Reading side-chain substitutions in a nanobody against a YdhG-like protein

The target is a YdhG-like domain-containing protein: MATTFADVDEYIAALPEDVRPLLEGIRRSVRTVVPDVGETISYAMPTFLLDGQPLLHVAAWKKHIGVYPLPAMDDDLARDVEPFRGAKDTMRLPLDAVPYELFERVLAAMLQQRRAGVG

The starting binder is a nanobody, numbered sequentially along its chain: QLQLVESGGGLVQAGGSLRLSCTASGFADVMGWFRQGPGKEREFVASIIVYYGFTYYADSVKGRFTISRDNAKNTLYLQMNSLKSEDTAVYYCAATRDEDGIPLLLPDNYDYWGKGTRVTVSS

All structures and binding outcomes here are computer predictions rather than measurements.

Problem: Binder Y52, in CDR2, rests against target L15, P16, A60 and W61 and hydrogen-bonds to the W61 backbone. Binder L104, in CDR3, touches target Y43. Does Y52R/L104Q compromise predicted recognition of the target?

Solution: Yes, severely, and the start remains the parent sequence. The variant cannot be placed reliably, so its contacts are unknown. Polar replacements probably suit these largely nonpolar surfaces poorly, though neither substitution can be blamed alone.

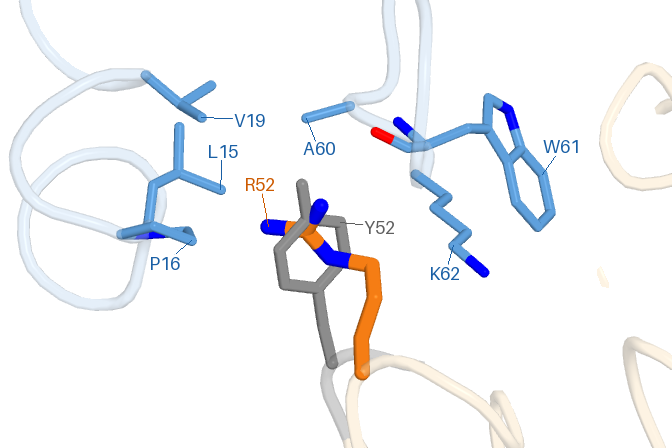
Y52R is shown near target L15, P16, V19, A60, W61 and K62, with the old side chain gray, the new one orange and target residues blue. Dashes in these pictures mark polar contacts in a single prediction; the text follows the consensus of the predictions, so the two can differ.

Problem: Binder T55, at the end of CDR2, shares a backbone hydrogen bond with target T3. Could you check whether T55A is expected to give the target a stronger partner?

Solution: Yes, a stronger predicted partner, and T55A joins the parent sequence. The bond persists, binder G53 also bonds to the target T3 backbone, and binder I48 and Y57 meet target A2 and T4, respectively. A smaller side chain may let the target's N-terminus settle closer.

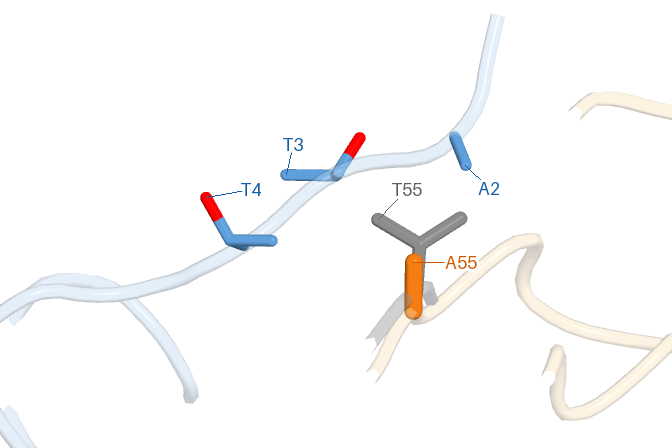
T55A is shown beside target A2, T3 and T4.

Problem: Binder A55 holds target T3 through its backbone. Is the A55M variant predicted to bind more strongly?

Solution: No, it appears to bind more weakly, so alanine stays. M55 leans on target T3, but its backbone bond disappears, as do the contacts gained by binder I48, G53 and Y57. The added bulk probably holds the chains apart.

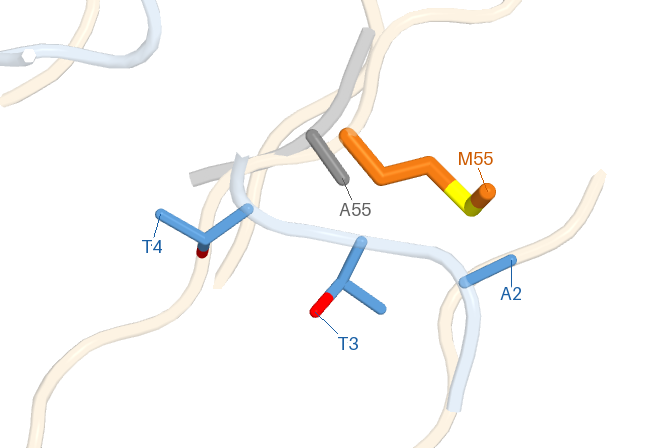
A55M is shown beside target A2, T3 and T4.

Problem: Binder D100, in CDR3, sits against target loop residues G86, A87 and T90, hydrogen-bonds to the A87 backbone and forms a salt bridge with target R92. Would D100E be expected to bind more weakly than the parent sequence, or more strongly?

Solution: More weakly, most likely, and it is dropped. E100 keeps the salt bridge but loses target A87, suggesting that length matters here as well as charge.

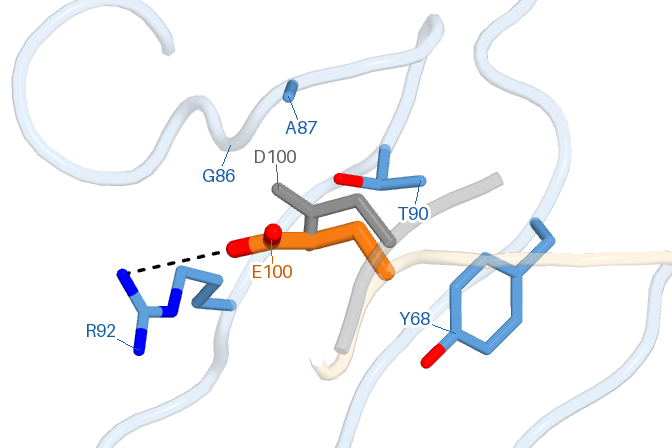
D100E is shown with target Y68, G86, A87, T90 and R92.

Problem: Binder D98, also in CDR3, forms a salt bridge with target K88. Does D98S compromise predicted recognition?

Solution: No, predicted recognition is essentially unaffected, and the parent sequence stands. S98 makes no lasting target contact, so the bridge seems to contribute little overall.

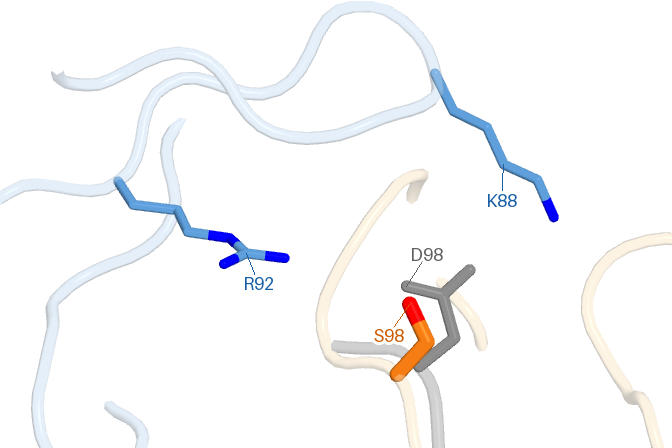
D98S is shown with target K88 and R92.

Problem: In CDR3, binder G101 only grazes target Y68, K88 and T90, while binder L105 lies against target Y43. Can you tell whether G101N/L105D gives the target a stronger predicted partner?

Solution: Yes, a stronger one is predicted, and both substitutions are carried forward. N101 hydrogen-bonds to target K88, and D105 stays against target Y43. Binder D98 switches its salt bridge from target K88 to R92, binder E99 also pairs with R92, and binder D100 gains a hydrogen bond to target T90. This richer polar network may explain the gain, which cannot be assigned to either substitution alone.

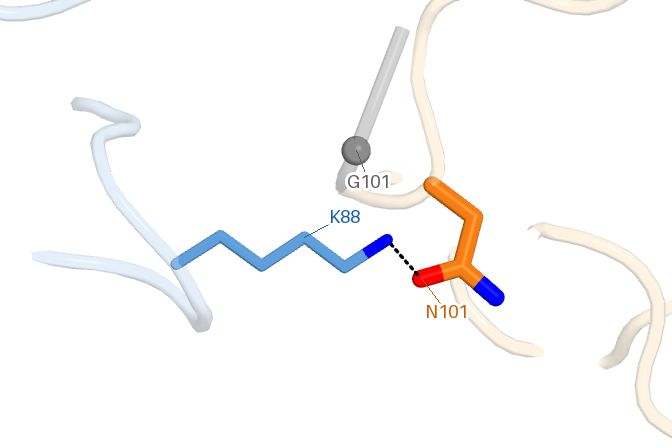
G101N is shown beside target K88.

Problem: Binder D29, in CDR1, just brushes target W61. Is the D29H variant predicted to bind more strongly?

Solution: No, it appears comparable and is not kept. H29 makes similarly faint contact, so the position is probably too peripheral to matter much.

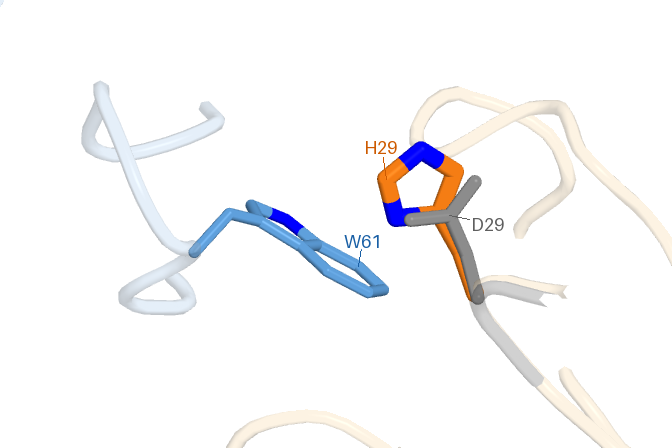
D29H is shown near target W61.

Problem: Binder E99 touches target W61 and H64, bonds through its backbone to target Y68, and pairs with target R92. Binder D100 engages R92 and the target loop around A87. Would E99H/D100F weaken or strengthen predicted binding?

Solution: Weaken it greatly, most likely, so the design is set aside. H99 has no stable contact, F100 only skims target Y68 and T90, and binder N101 and N109 lose their bonds to target K88. Removing both carboxylates while adding bulk probably unseats CDR3.

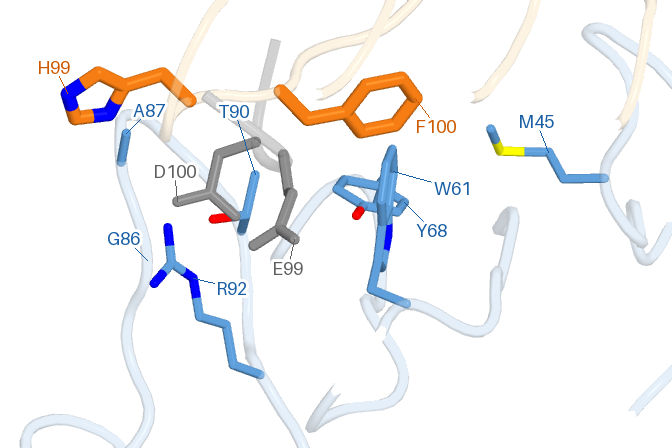
E99H/D100F is shown with target M45, W61, Y68, G86, A87, T90 and R92.

Problem: Binder D100 hydrogen-bonds to target A87 and T90 and pairs with target R92. Does D100Y alone compromise predicted recognition?

Solution: Yes, predicted recognition suffers badly, and aspartate stays. Y100 makes only glancing contacts, while the bonds from binder E99 to target Y68 and from binder N101 to target K88 vanish. Together with D100E, this suggests a site suited to a short acidic side chain.

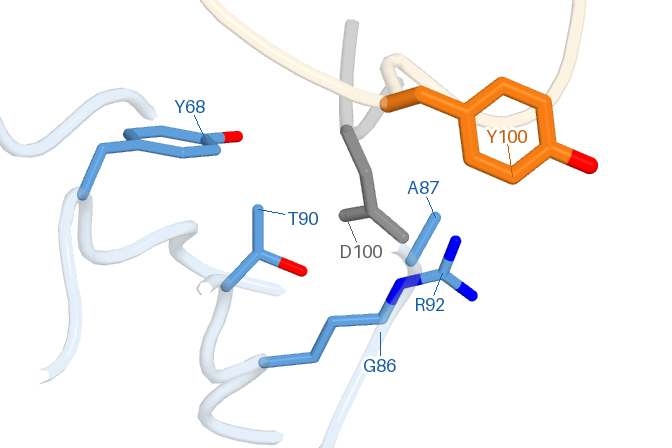
D100Y is shown with target Y68, G86, A87, T90 and R92.

Problem: With G101N/L105D in the parent sequence, binder D98 pairs with target R92. Could you check whether D98S is expected to make a stronger partner in this setting?

Solution: Yes, a stronger predicted partner, and D98S is adopted. S98 has no persistent target contact and binder D100 loses its hydrogen bond to target T90, so the contacts do not explain the gain. Perhaps removing a negative charge, which made little difference earlier, helps once D105 has made CDR3 more acidic.

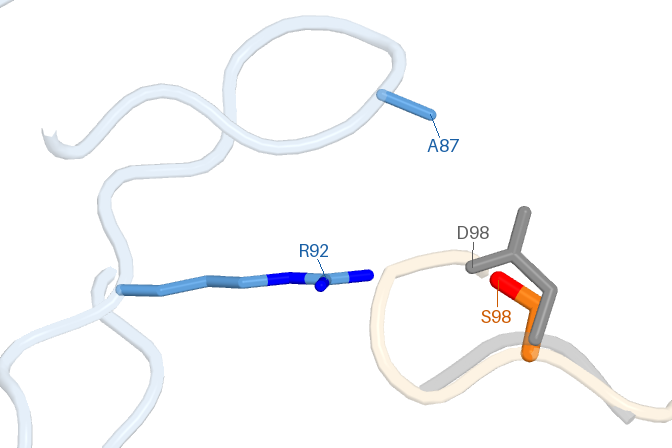
D98S is shown with target A87 and R92.

Problem: Binder E99 contacts target W61, H64, Y68 and R92, and nearby binder I102 rests on target M45 and Y68. Is the E99T/I102M variant predicted to bind more strongly?

Solution: No, it appears comparable, and the parent sequence stands. T99 gives up the salt bridge but keeps the other contacts and hydrogen-bonds to target H64, while M102 additionally reaches target Y43. Gains and losses may cancel.

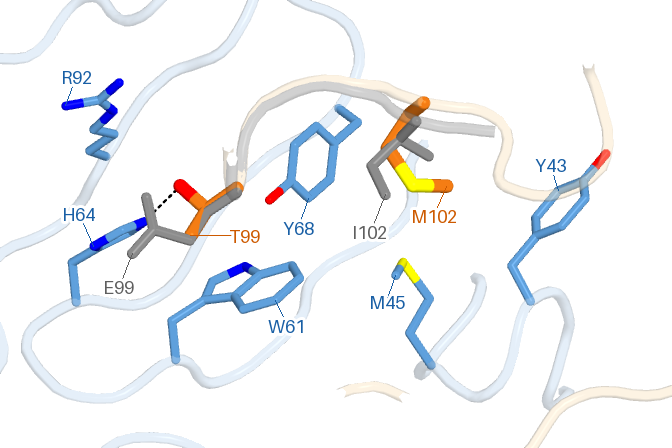
E99T/I102M is shown with target Y43, M45, W61, H64, Y68 and R92.

Problem: Binder A55 bonds to the target T3 backbone, and binder N109, late in CDR3, hydrogen-bonds to target K88. Would A55I/N109D be expected to bind more weakly or more strongly?

Solution: Far more weakly, most likely, and neither substitution is kept. I55 retains the backbone bond and touches target A2 and T4, but binder I48 loses A2, and D109 scarcely reaches target K88. Crowding at position 55 would fit the earlier designs, though the added charge could also contribute.

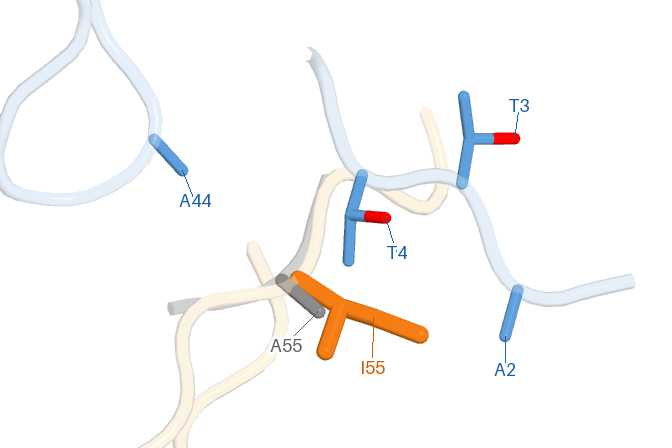
A55I is shown with target A2, T3, T4 and A44.

Problem: Binder N109 bonds to target K88 in the parent sequence. Does N109S compromise predicted recognition?

Solution: No, predicted recognition is about the same, and asparagine stays. S109 lets go of the target, while binder I102 picks up target Y43. The bond to K88 seems dispensable.

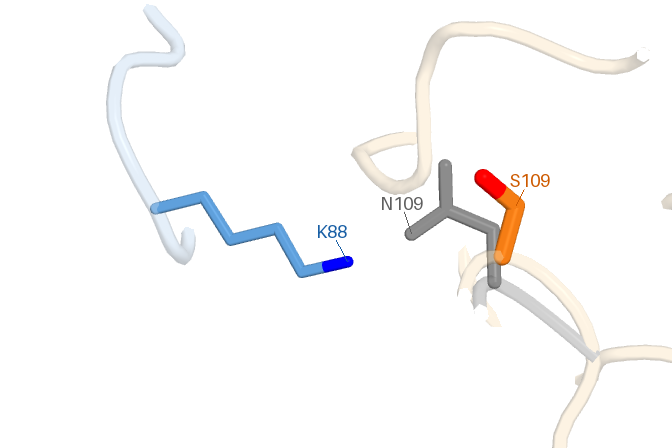
N109S is shown near target K88.

Problem: Binder D105 lies against Y43 in a target loop. Can you work out whether D105Q gives the target a stronger predicted partner?

Solution: No, a weaker one is predicted, so aspartate remains. Q105 keeps the contact and even adds a hydrogen bond to target Y43, leaving the decline unexplained by contacts. The negative charge may be useful at this particular spot.

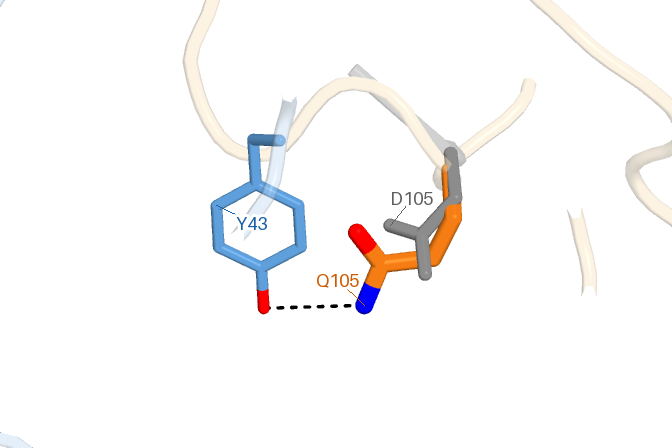
D105Q is shown beside target Y43.

Problem: Binder L106, in CDR3, has no sustained contact with the target. Is the L106D variant predicted to bind more strongly?

Solution: No, it appears comparable and is not adopted. D106 also stays clear of the target, which probably explains why such different chemistry is tolerated.

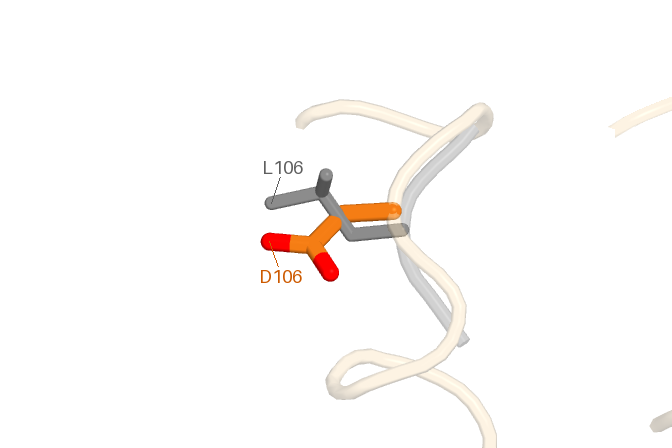
L106D is shown with no target residue near enough to draw.

Problem: Binder L104 leans on target Y43. Would L104I be expected to bind more weakly than the parent sequence, or more strongly?

Solution: Probably neither; the predictions are roughly equal, and leucine stays. I104 touches the same tyrosine, suggesting that either hydrophobic shape serves.

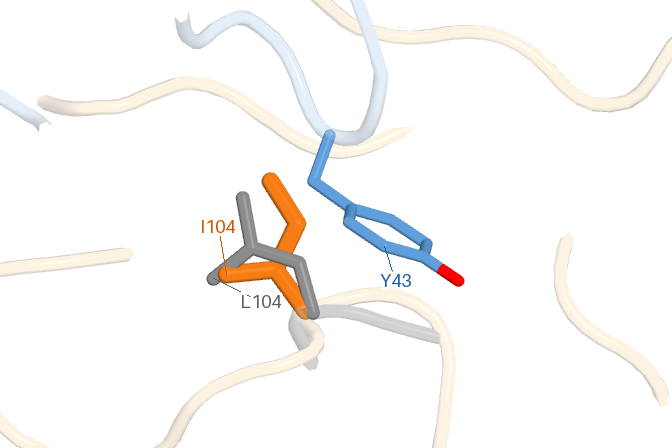
L104I is shown beside target Y43.

Problem: Binder Y56, just past the CDR2 turn, covers target S42, Y43 and A44, and binder P103 meets Y43 from CDR3. Does Y56N/P103G compromise predicted recognition?

Solution: Yes, predicted recognition is compromised, and the design is dropped. N56 retains only target Y43, which G103 hardly reaches. Binder I102 gains target Y43 and H57, but binder L104 and N109 lose their contacts. A smaller contact surface or a floppier CDR3 could be responsible.

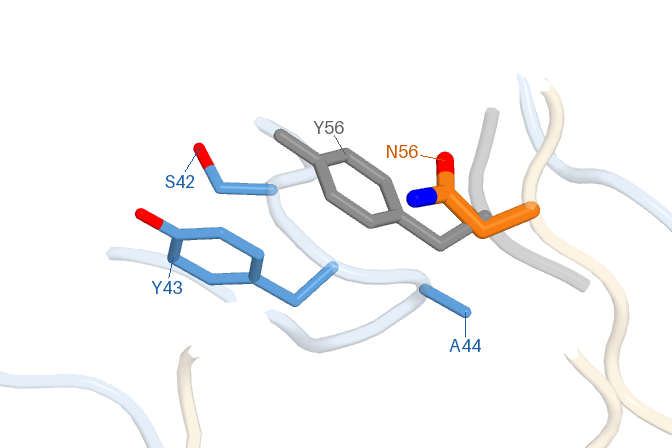
Y56N is shown with target S42, Y43 and A44.

Problem: Binder D100 engages target G86, A87, T90 and R92, while binder I102 sits on target M45 and Y68. Could you check whether D100P/I102N is expected to make a stronger partner?

Solution: No, a much weaker one is predicted, and the parent sequence stands. P100 touches target W61 instead, N102 has no firm contact, and binder E99 trades its bond to target Y68 for one to H64. Losing both a charged anchor and a hydrophobic contact probably rearranges the loop, though their separate effects are unknown.

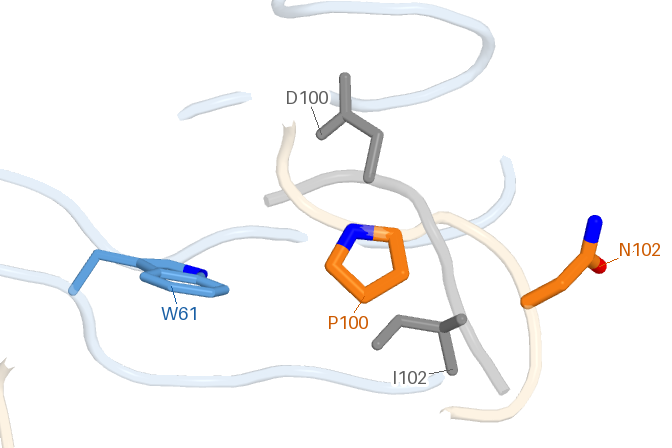
D100P/I102N is shown near target W61, with the old binder overlaid on the new pose.

The best design overall carries T55A/D98S/G101N/L105D and is predicted to bind far better than the start, with a confidently modelled interface: QLQLVESGGGLVQAGGSLRLSCTASGFADVMGWFRQGPGKEREFVASIIVYYGFAYYADSVKGRFTISRDNAKNTLYLQMNSLKSEDTAVYYCAATRSEDNIPLDLPDNYDYWGKGTRVTVSS

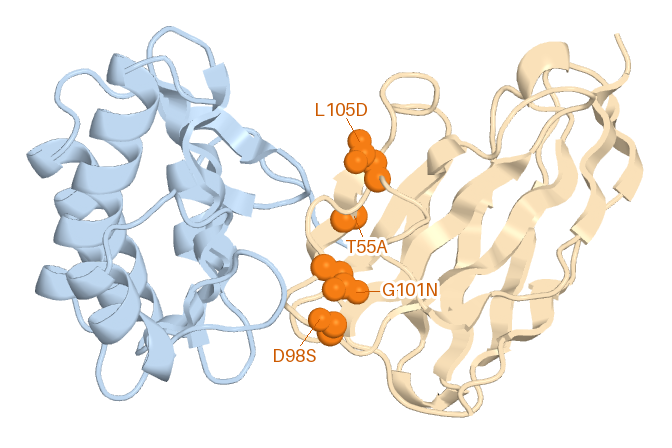
The final complex is shown with the target pale blue, the binder pale orange and side chains that differ from the start as orange spheres.

Around CDR2, the predictions favor a small alanine at binder position 55, where the backbone pairs with target T3, flanked by aromatic residues. Binder Y52 lies against target L15, P16, A60 and W61, binder F54 against target F5, Y11, A14 and L15, and binder Y56 against target S42 to A44. None of these rings is varied alone, so their importance is inferred.

In CDR3, the clearest predicted preference is aspartate at binder position 100, reaching both target R92 and the A87 backbone. The favored designs also keep nonpolar side chains at 102 to 104 against target Y43, M45 and Y68, and combine N101 with D105, a setting in which serine outperforms aspartate at 98. Binder positions 29 and 106 appear tolerant, and 109 accepts serine. The predictions argue against bulk at 55, longer or aromatic side chains at 100, glutamine at 105, and combinations that trade the interface's aromatic or hydrophobic side chains for polar ones.